# Designing a minibinder against a Pristionchus C-type lectin

A tryptophan stood out in one loop of the site considered here, on a C-type lectin from Pristionchus. Tyrosines, leucines and acidic residues lay elsewhere across the same surface. A minibinder of 63 residues was mutated against this target, and each mutant was built from, and compared with, the best design so far. All structures and binding effects described here were computed rather than measured.

Target sequence: MRFFIVTSILVGLCGTAPAQPASTCGDFSTYTNPQSGKSTCYLIETSWASWNEAEADCVQRGGHLASIHDDNLNSFLRNAARDAGIYDSFHIGLTDARFGSGFAWSDDSVLNYSNFGPGIPNINYGHCMYLQIQNLPGLSSGLWFNEQCDDYNLPYVCTKN

Starting binder: DLKISIVEREGRRIRVLVHTTAEGDRYVAVMEPTSPKLVVVKIEPGEDEDEIVELALAIRLAL

Predicted complex (target, then binder):
Amino acid sequence: MRFFIVTSILVGLCGTAPAQPASTCGDFSTYTNPQSGKSTCYLIETSWASWNEAEADCVQRGGHLASIHDDNLNSFLRNAARDAGIYDSFHIGLTDARFGSGFAWSDDSVLNYSNFGPGIPNINYGHCMYLQIQNLPGLSSGLWFNEQCDDYNLPYVCTKN
Amino acid sequence: DLKISIVEREGRRIRVLVHTTAEGDRYVAVMEPTSPKLVVVKIEPGEDEDEIVELALAIRLAL
């Protein structure tokens, strides 16, 4: 059994309140930032796909590959993916293959936060980003790295508003 | 500095990272997407990086 959906029922499960329609996330899980109160709908997919295939799948599900806008969401998605059995990395929605002006989120949200690994992005590695789950000696956690948008298969996380 | 590559050995896709910490220590980290086990080997001063990568790969393949 490779499929595991992590549903957080902790402090952030505001979508179960009668006056707060959880239907804004639909079949996605809900994360609520404990500082800002902002909610994010997310879906963890443990099947492997290229970045391009994963983005297309997220779009079919009503979202995009995850856009990440603060440290709290970055850490939450890393931990949720790990708890779902993703051990190495997962695709996130940052790419420069769609725009002539650099990296941008596939959901068109503003690039106002980043957690790039040392020397990243490096276009010689590719044009699509992933989030590294494993902690490496002397590096911070949840770092982003880039790789080929095709022929580099990973699990992935979708988000939607 | 961080260098990342994918090595295919014995039908397995293995990620190899070589990095230097802020303190100047150098490491090879070798991992597979389907395994929670991380192989880390320190590169000591004077050691050949490519030899340490092959050692780390050999350890990974034995797991």

The starting binder could not be placed on the target with confidence. Mutations always refer to the binder.

## 1. I4F + M31I

Predicted affinity was essentially unchanged by I4F + M31I. Both mutations exchanged one hydrophobic side chain for another, in the binder's first and third strands. Neither parent nor mutant had a reliable placement, so no contacts could be compared, and the starting sequence was kept.

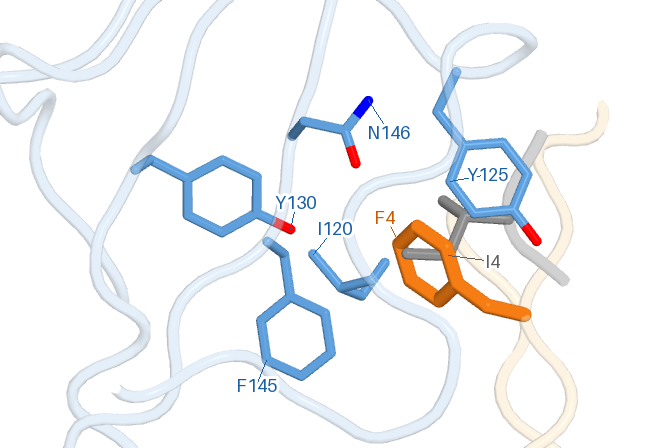
I4F near target Tyr125, Tyr130 and Phe145, with the old side chain gray, the new one orange and target residues blue. Throughout, dashed lines are the polar contacts of just the one model drawn; the discussion ignores those that don't recur across predictions.

## 2. E32K + S35N

The modelled interaction got weaker with E32K + S35N. In the loop after the binder's third strand, one mutation reversed a charge and the other replaced a hydroxyl with an amide. The binding arrangement remained uncertain, leaving the decline unexplained.

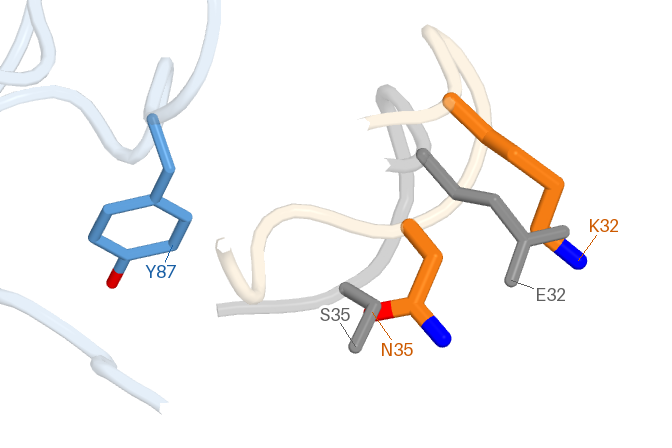
S35N and E32K, shown with target Tyr87.

## 3. R15H + P33A

R15H + P33A was predicted to impair binding. It removed a long, positively charged side chain from the binder's second strand and a rigid proline from the loop after the third. With no trustworthy complex, neither loss could be tied to a target residue.

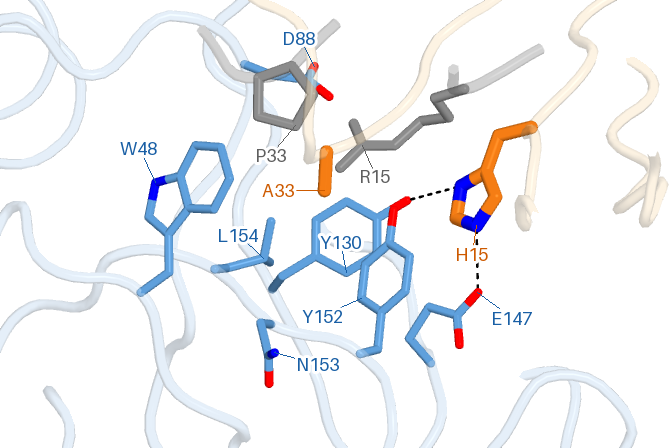
R15H and P33A, with target residues including Trp48, Asp88 and Tyr152.

## 4. H19Y + S35V + I52M

Predicted affinity rose sharply with H19Y + S35V + I52M, and all three mutations were carried forward. The binder now had a credible placement. Its Tyr19, on the second strand, lay against target Leu136 and Leu139 and hydrogen-bonded to the backbone of Pro137. Binder Val35, in a loop, and Met52, in the helix, made no consistent contact.

Tyrosine plausibly suited this target loop because its ring could cover nonpolar side chains while its hydroxyl reached a backbone carbonyl. It was the likeliest contributor, although it was not tested alone.

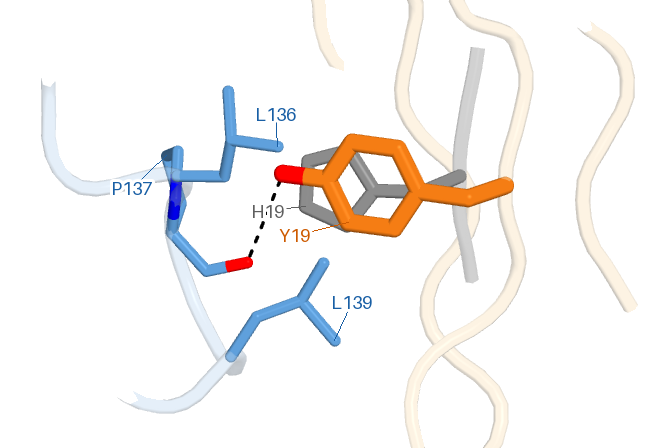
H19Y beside target Leu136, Pro137 and Leu139.

## 5. L2R + R60Y

L2R + R60Y was predicted to be advantageous and became the best design so far. On the binder's first strand, Leu2 had rested against target Pro118, Ile120 and Phe145. Arg2 instead lay along Tyr125 and Phe145 and hydrogen-bonded to Tyr130, keeping the backbone bond to Tyr125. Arginine can lie against aromatic rings while its tip donates hydrogen bonds. Helix position 60 stayed off the interface.

The binder also shifted. Its Ile4 moved from target Tyr125 and Phe145 to Tyr152, its Arg15 settled against Asp88, and its Ala29 met Leu136. The gain may have reflected this whole rearrangement.

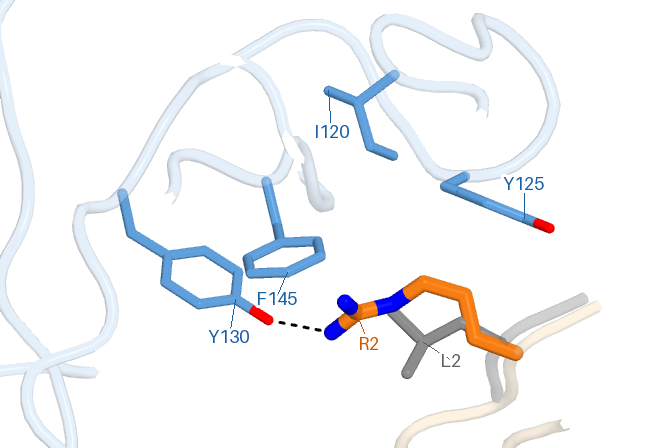
L2R with target Ile120, Tyr125, Tyr130 and Phe145, the old binder superimposed on the new pose.

## 6. R15F + V35I + E47H

A large fall in predicted affinity followed R15F + V35I + E47H. Binder Arg15 had formed a salt bridge with target Asp88 and hydrogen bonds with Tyr130 and Tyr152. Phe15 found nonpolar contacts with Trp48, Tyr152 and Leu154 but could replace none of those bonds, which probably explained much of the loss. In the binder's loops, position 35 still only grazed target Tyr87 and position 47 stayed clear.

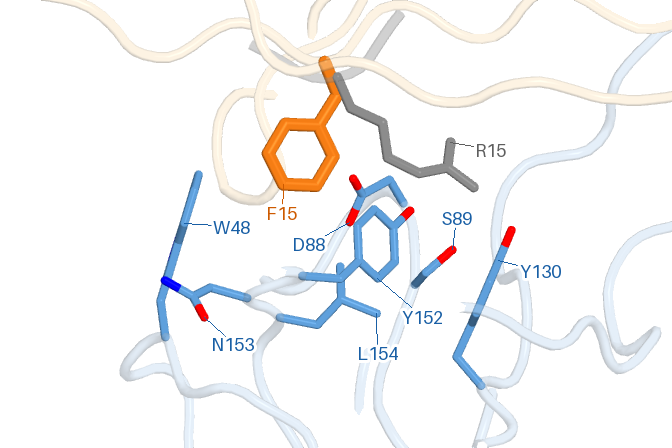
R15F among target Trp48, Asp88, Tyr130, Tyr152 and Leu154.

## 7. A22E + M31S

The modelled interaction got stronger with A22E + M31S, and both were retained. Binder Met31, on the third strand, had merely leaned on target Asp88 and Gln134, whereas Ser31 hydrogen-bonded to both. A small hydroxyl seemed a better match for these polar neighbours.

Binder Arg15 also gained a bond to target Gln134, while Leu38 lost contact with it. Glu22, in a binder loop, reached target Pro118, which alanine had not, so either mutation could have contributed.

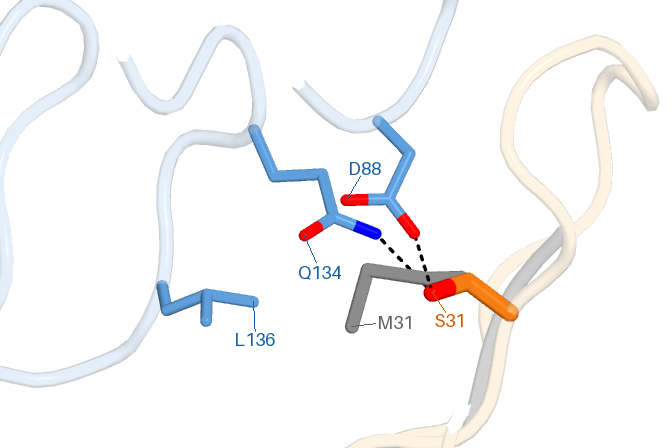
M31S with target Asp88, Gln134 and Leu136.

## 8. Y19F + T34S

Y19F + T34S was predicted to be severely damaging. Binder Phe19 still covered target Leu136, Pro137 and Leu139, but without a hydroxyl it lost the bond to the Pro137 backbone. Loop residue 34 touched the target only lightly as either threonine or serine. Binder Arg15 also lost its bond to target Gln134, and Glu22 left Pro118. The missing hydroxyl was the most evident suspect, though the pairing prevented a firm assignment.

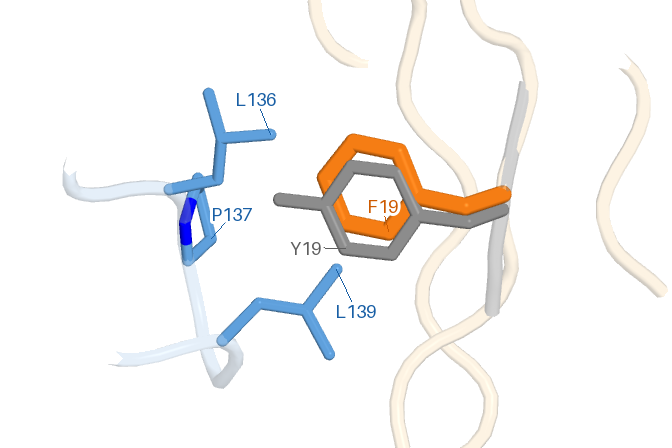
Y19F against target Leu136, Pro137 and Leu139.

## 9. Y19E + V40A

Predicted affinity fell steeply with Y19E + V40A, and the binder no longer had a dependable placement. Its Tyr19 and its fourth-strand Val40 had both contacted target Pro137. Glutamate offered a charge in place of a ring and a hydrogen-bond donor, while alanine offered less surface than valine. Together they probably undermined the hold on this nonpolar loop.

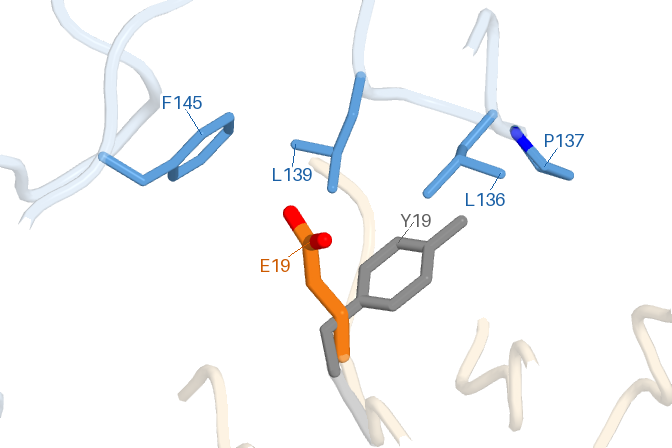
Y19E superimposed on the earlier design's pose, with target Leu136, Pro137, Leu139 and Phe145.

## 10. I4K + I6T

By the score, I4K + I6T was inferior to the best design so far. On the binder's first strand, Ile4 had contacted target Tyr130, Glu147 and Tyr152, and Ile6 had also covered Tyr152. Lys4 formed a salt bridge with Asp88 and hydrogen bonds with both tyrosines, while Thr6 only brushed Tyr152.

Meanwhile, binder Arg15 lost its links to target Asp88 and Tyr130 and bonded to the Asn153 backbone. The lysine apparently took over existing partners, while the strand gave up hydrophobic surface.

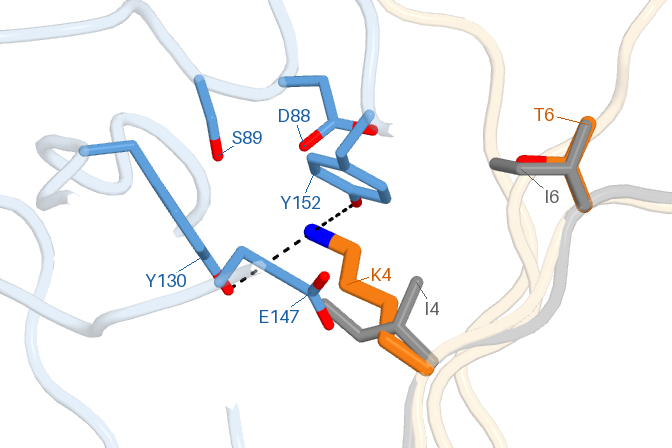
I4K and I6T with target Asp88, Tyr130, Glu147 and Tyr152, the old binder superimposed on the new pose.

## 11. E32S + T34D

E32S + T34D lowered the predicted affinity. Both binder loop positions made only glancing contacts before and after, position 32 near target Asp88 and position 34 near Trp48 and Tyr87. The clearer changes were next door: binder Pro33 lost its backbone hydrogen bond with Asp88, though it now rested against that residue, and Arg15 fitted less closely there. The mutations may have disturbed how the loop sat.

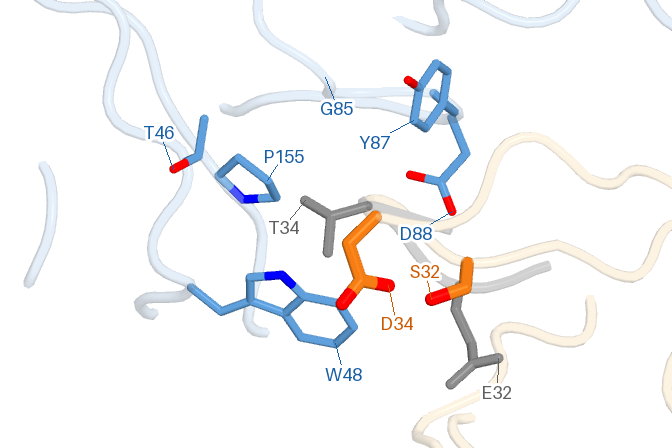
T34D and E32S, with target residues including Trp48, Tyr87 and Asp88.

## 12. R2I + S31E

Binding was predicted to suffer from R2I + S31E. Binder Ile2 returned to target Pro118, Ile120 and Phe145, much as leucine had, gaining a backbone bond to Pro118 but losing arginine's bond to Tyr130. Ile4 slid back toward Tyr125 and Phe145.

Binder Glu31 exchanged serine's bonds to target Asp88 and Gln134 for one to Gln132, and placed a negative charge beside Asp88. Repulsion and the repositioned first strand were both plausible costs.

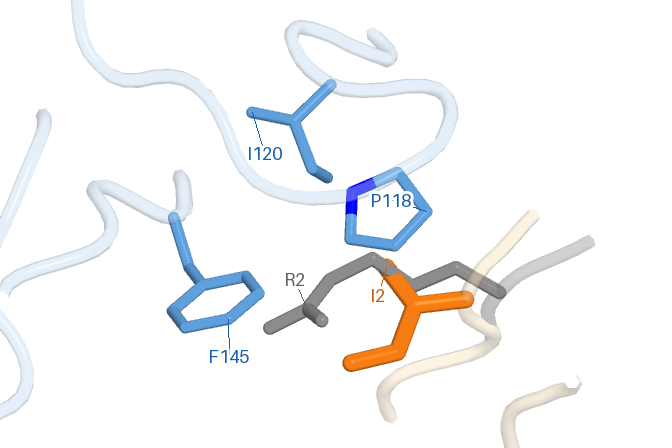
R2I with target Pro118, Ile120 and Phe145, the old binder superimposed on the new pose.

## 13. T21D + L38R

The modelled interaction became much weaker with T21D + L38R. Binder Leu38, in a loop, had rested on target Leu136. Arg38 kept that contact and added hydrogen bonds to Gln134 and the Asn135 backbone, but binder Arg15 and Ser31 both lost their bonds to Gln134. The new arginine may have competed with them.

On the binder's second strand, Asp21 skimmed target Pro137 and Gly138 as threonine had, although its charge could also have been unfavorable there.

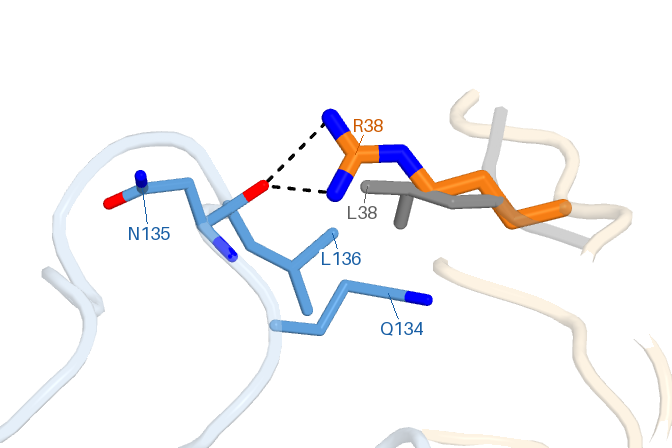
L38R beside target Gln134, Asn135 and Leu136.

## 14. Y27V + P36L

Y27V + P36L was predicted to impair binding greatly, and the mutant could not be positioned reliably. Binder Tyr27, on the third strand, had lain against target Pro137, and loop residue Pro36 against Tyr87. Each had thus paired a proline with an aromatic ring, often a favorable arrangement. Losing both pairings, along with some loop rigidity, was a reasonable explanation.

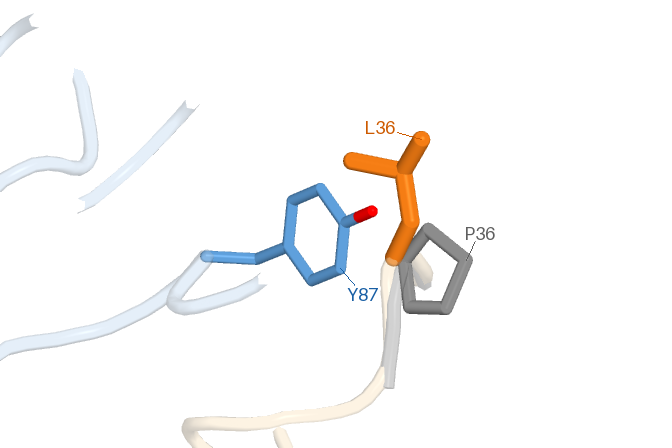
P36L superimposed on the earlier design's pose, with target Tyr87.

## 15. T21V + P33I

With T21V + P33I, predicted affinity dropped markedly. Binder Val21 made firmer contact with target Gly138. Ile33 kept proline's contacts with Trp48 and Pro155 and its backbone bonds with Tyr87 and Asp88, and also pressed against Asp88 and Leu154.

These local contacts did not explain the loss. Elsewhere, binder Arg15 and Ser31 lost their bonds to target Gln134, and Glu22 left Pro118, suggesting that the bulkier residue or the less constrained loop had disturbed the wider fit.

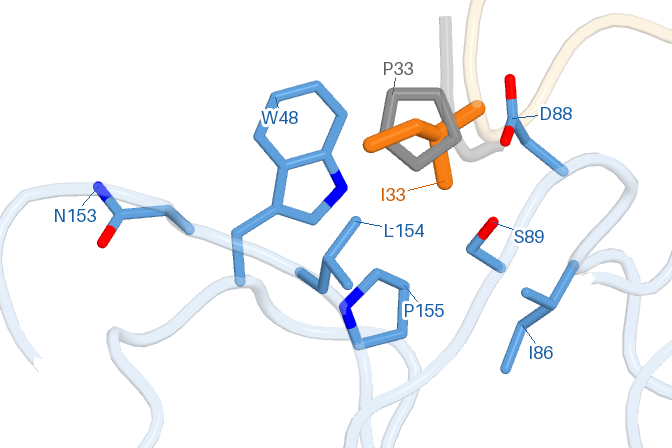
P33I among target residues including Trp48, Asp88, Leu154 and Pro155.

## 16. E32Q + E47D

E32Q + E47D was predicted to improve binding and became the best design so far. Binder Glu32 had hovered near target Asp88, whereas neutral Gln32 lay against Trp48. Loop position 47 remained away from the target.

Removing a negative charge near Asp88 may have helped, but serine had also removed it in an unsuccessful pair. Glutamine's longer reach toward the tryptophan may therefore have mattered too.

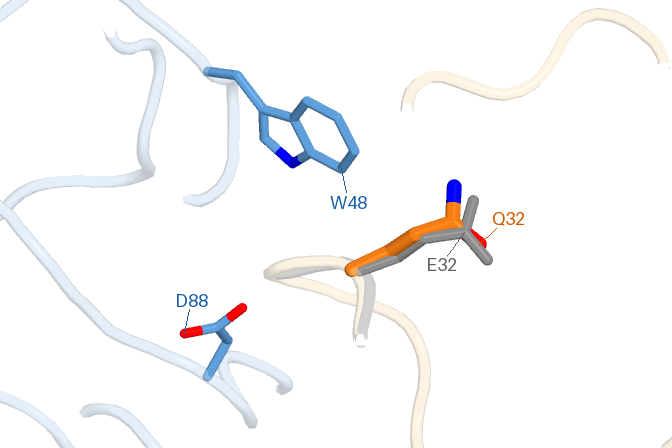
E32Q with target Trp48 and Asp88.

## 17. A29S + P33K

A29S + P33K weakened the modelled interaction substantially. Binder Ser29, on the third strand, touched target Leu136 as alanine had. Lys33 kept contact with Trp48 but lost proline's contacts with Leu154 and Pro155 and its backbone bonds with Tyr87 and Asp88. Binder Thr34 also lost a hydrogen bond to target Trp48, Ile6 left Tyr152, and Arg15 lost its bond to Gln134. A flexible, charged residue seemed a poor substitute for proline here.

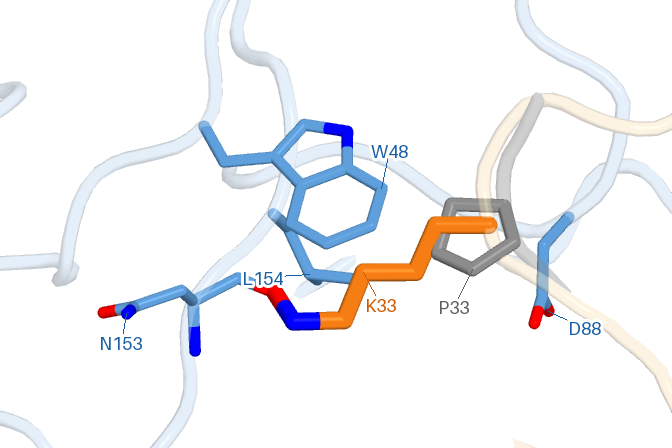
P33K with target Trp48, Asp88, Asn153 and Leu154, the old binder superimposed on the new pose.

## The resulting design

Mutant 16 was the best overall, with a confidently modelled interface and far higher predicted affinity than the starting binder. It carried L2R + H19Y + A22E + M31S + E32Q + S35V + E47D + I52M + R60Y.

Final binder: DRKISIVEREGRRIRVLVYTTEEGDRYVAVSQPTVPKLVVVKIEPGDDEDEMVELALAIYLAL

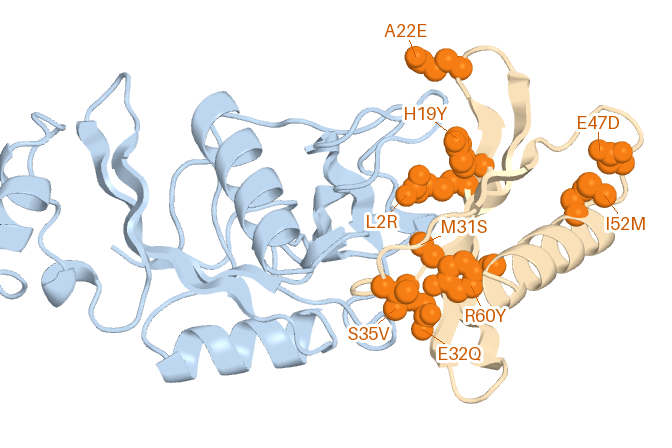
The final complex, with the target pale blue, the binder pale orange and side chains that differ from the start as orange spheres.

## What the target wanted from a binder

Because mutations always came in groups, the preferences at single positions were inferences. At the target loop spanning Leu136 to Leu139, the predictions favored binder Tyr19, supplying both a ring and a hydrogen-bond donor. Tyr27, Ala29, Leu38 and Val40 completed the nonpolar cover.

At the polar centre, they favored binder Arg15 for the salt bridge to target Asp88 and bonds to Tyr130, Gln134 and Tyr152, supported by a small hydroxyl at position 31. Along the first strand, they favored Arg2 against target Tyr125, Tyr130 and Phe145, with hydrophobic Ile4 and Ile6 covering Tyr152.

Around target Trp48 and Tyr87, they favored neutral Gln32, Thr34 and prolines at binder positions 33 and 36, with the backbone of Pro33 bonded to that of Tyr87 and Asp88.

The predictions argued against acidic side chains near target Asp88, against replacing the loop prolines or the hydroxyl of Tyr19, and against long cations at binder positions 4 or 38, whose new bonds came at the expense of existing ones.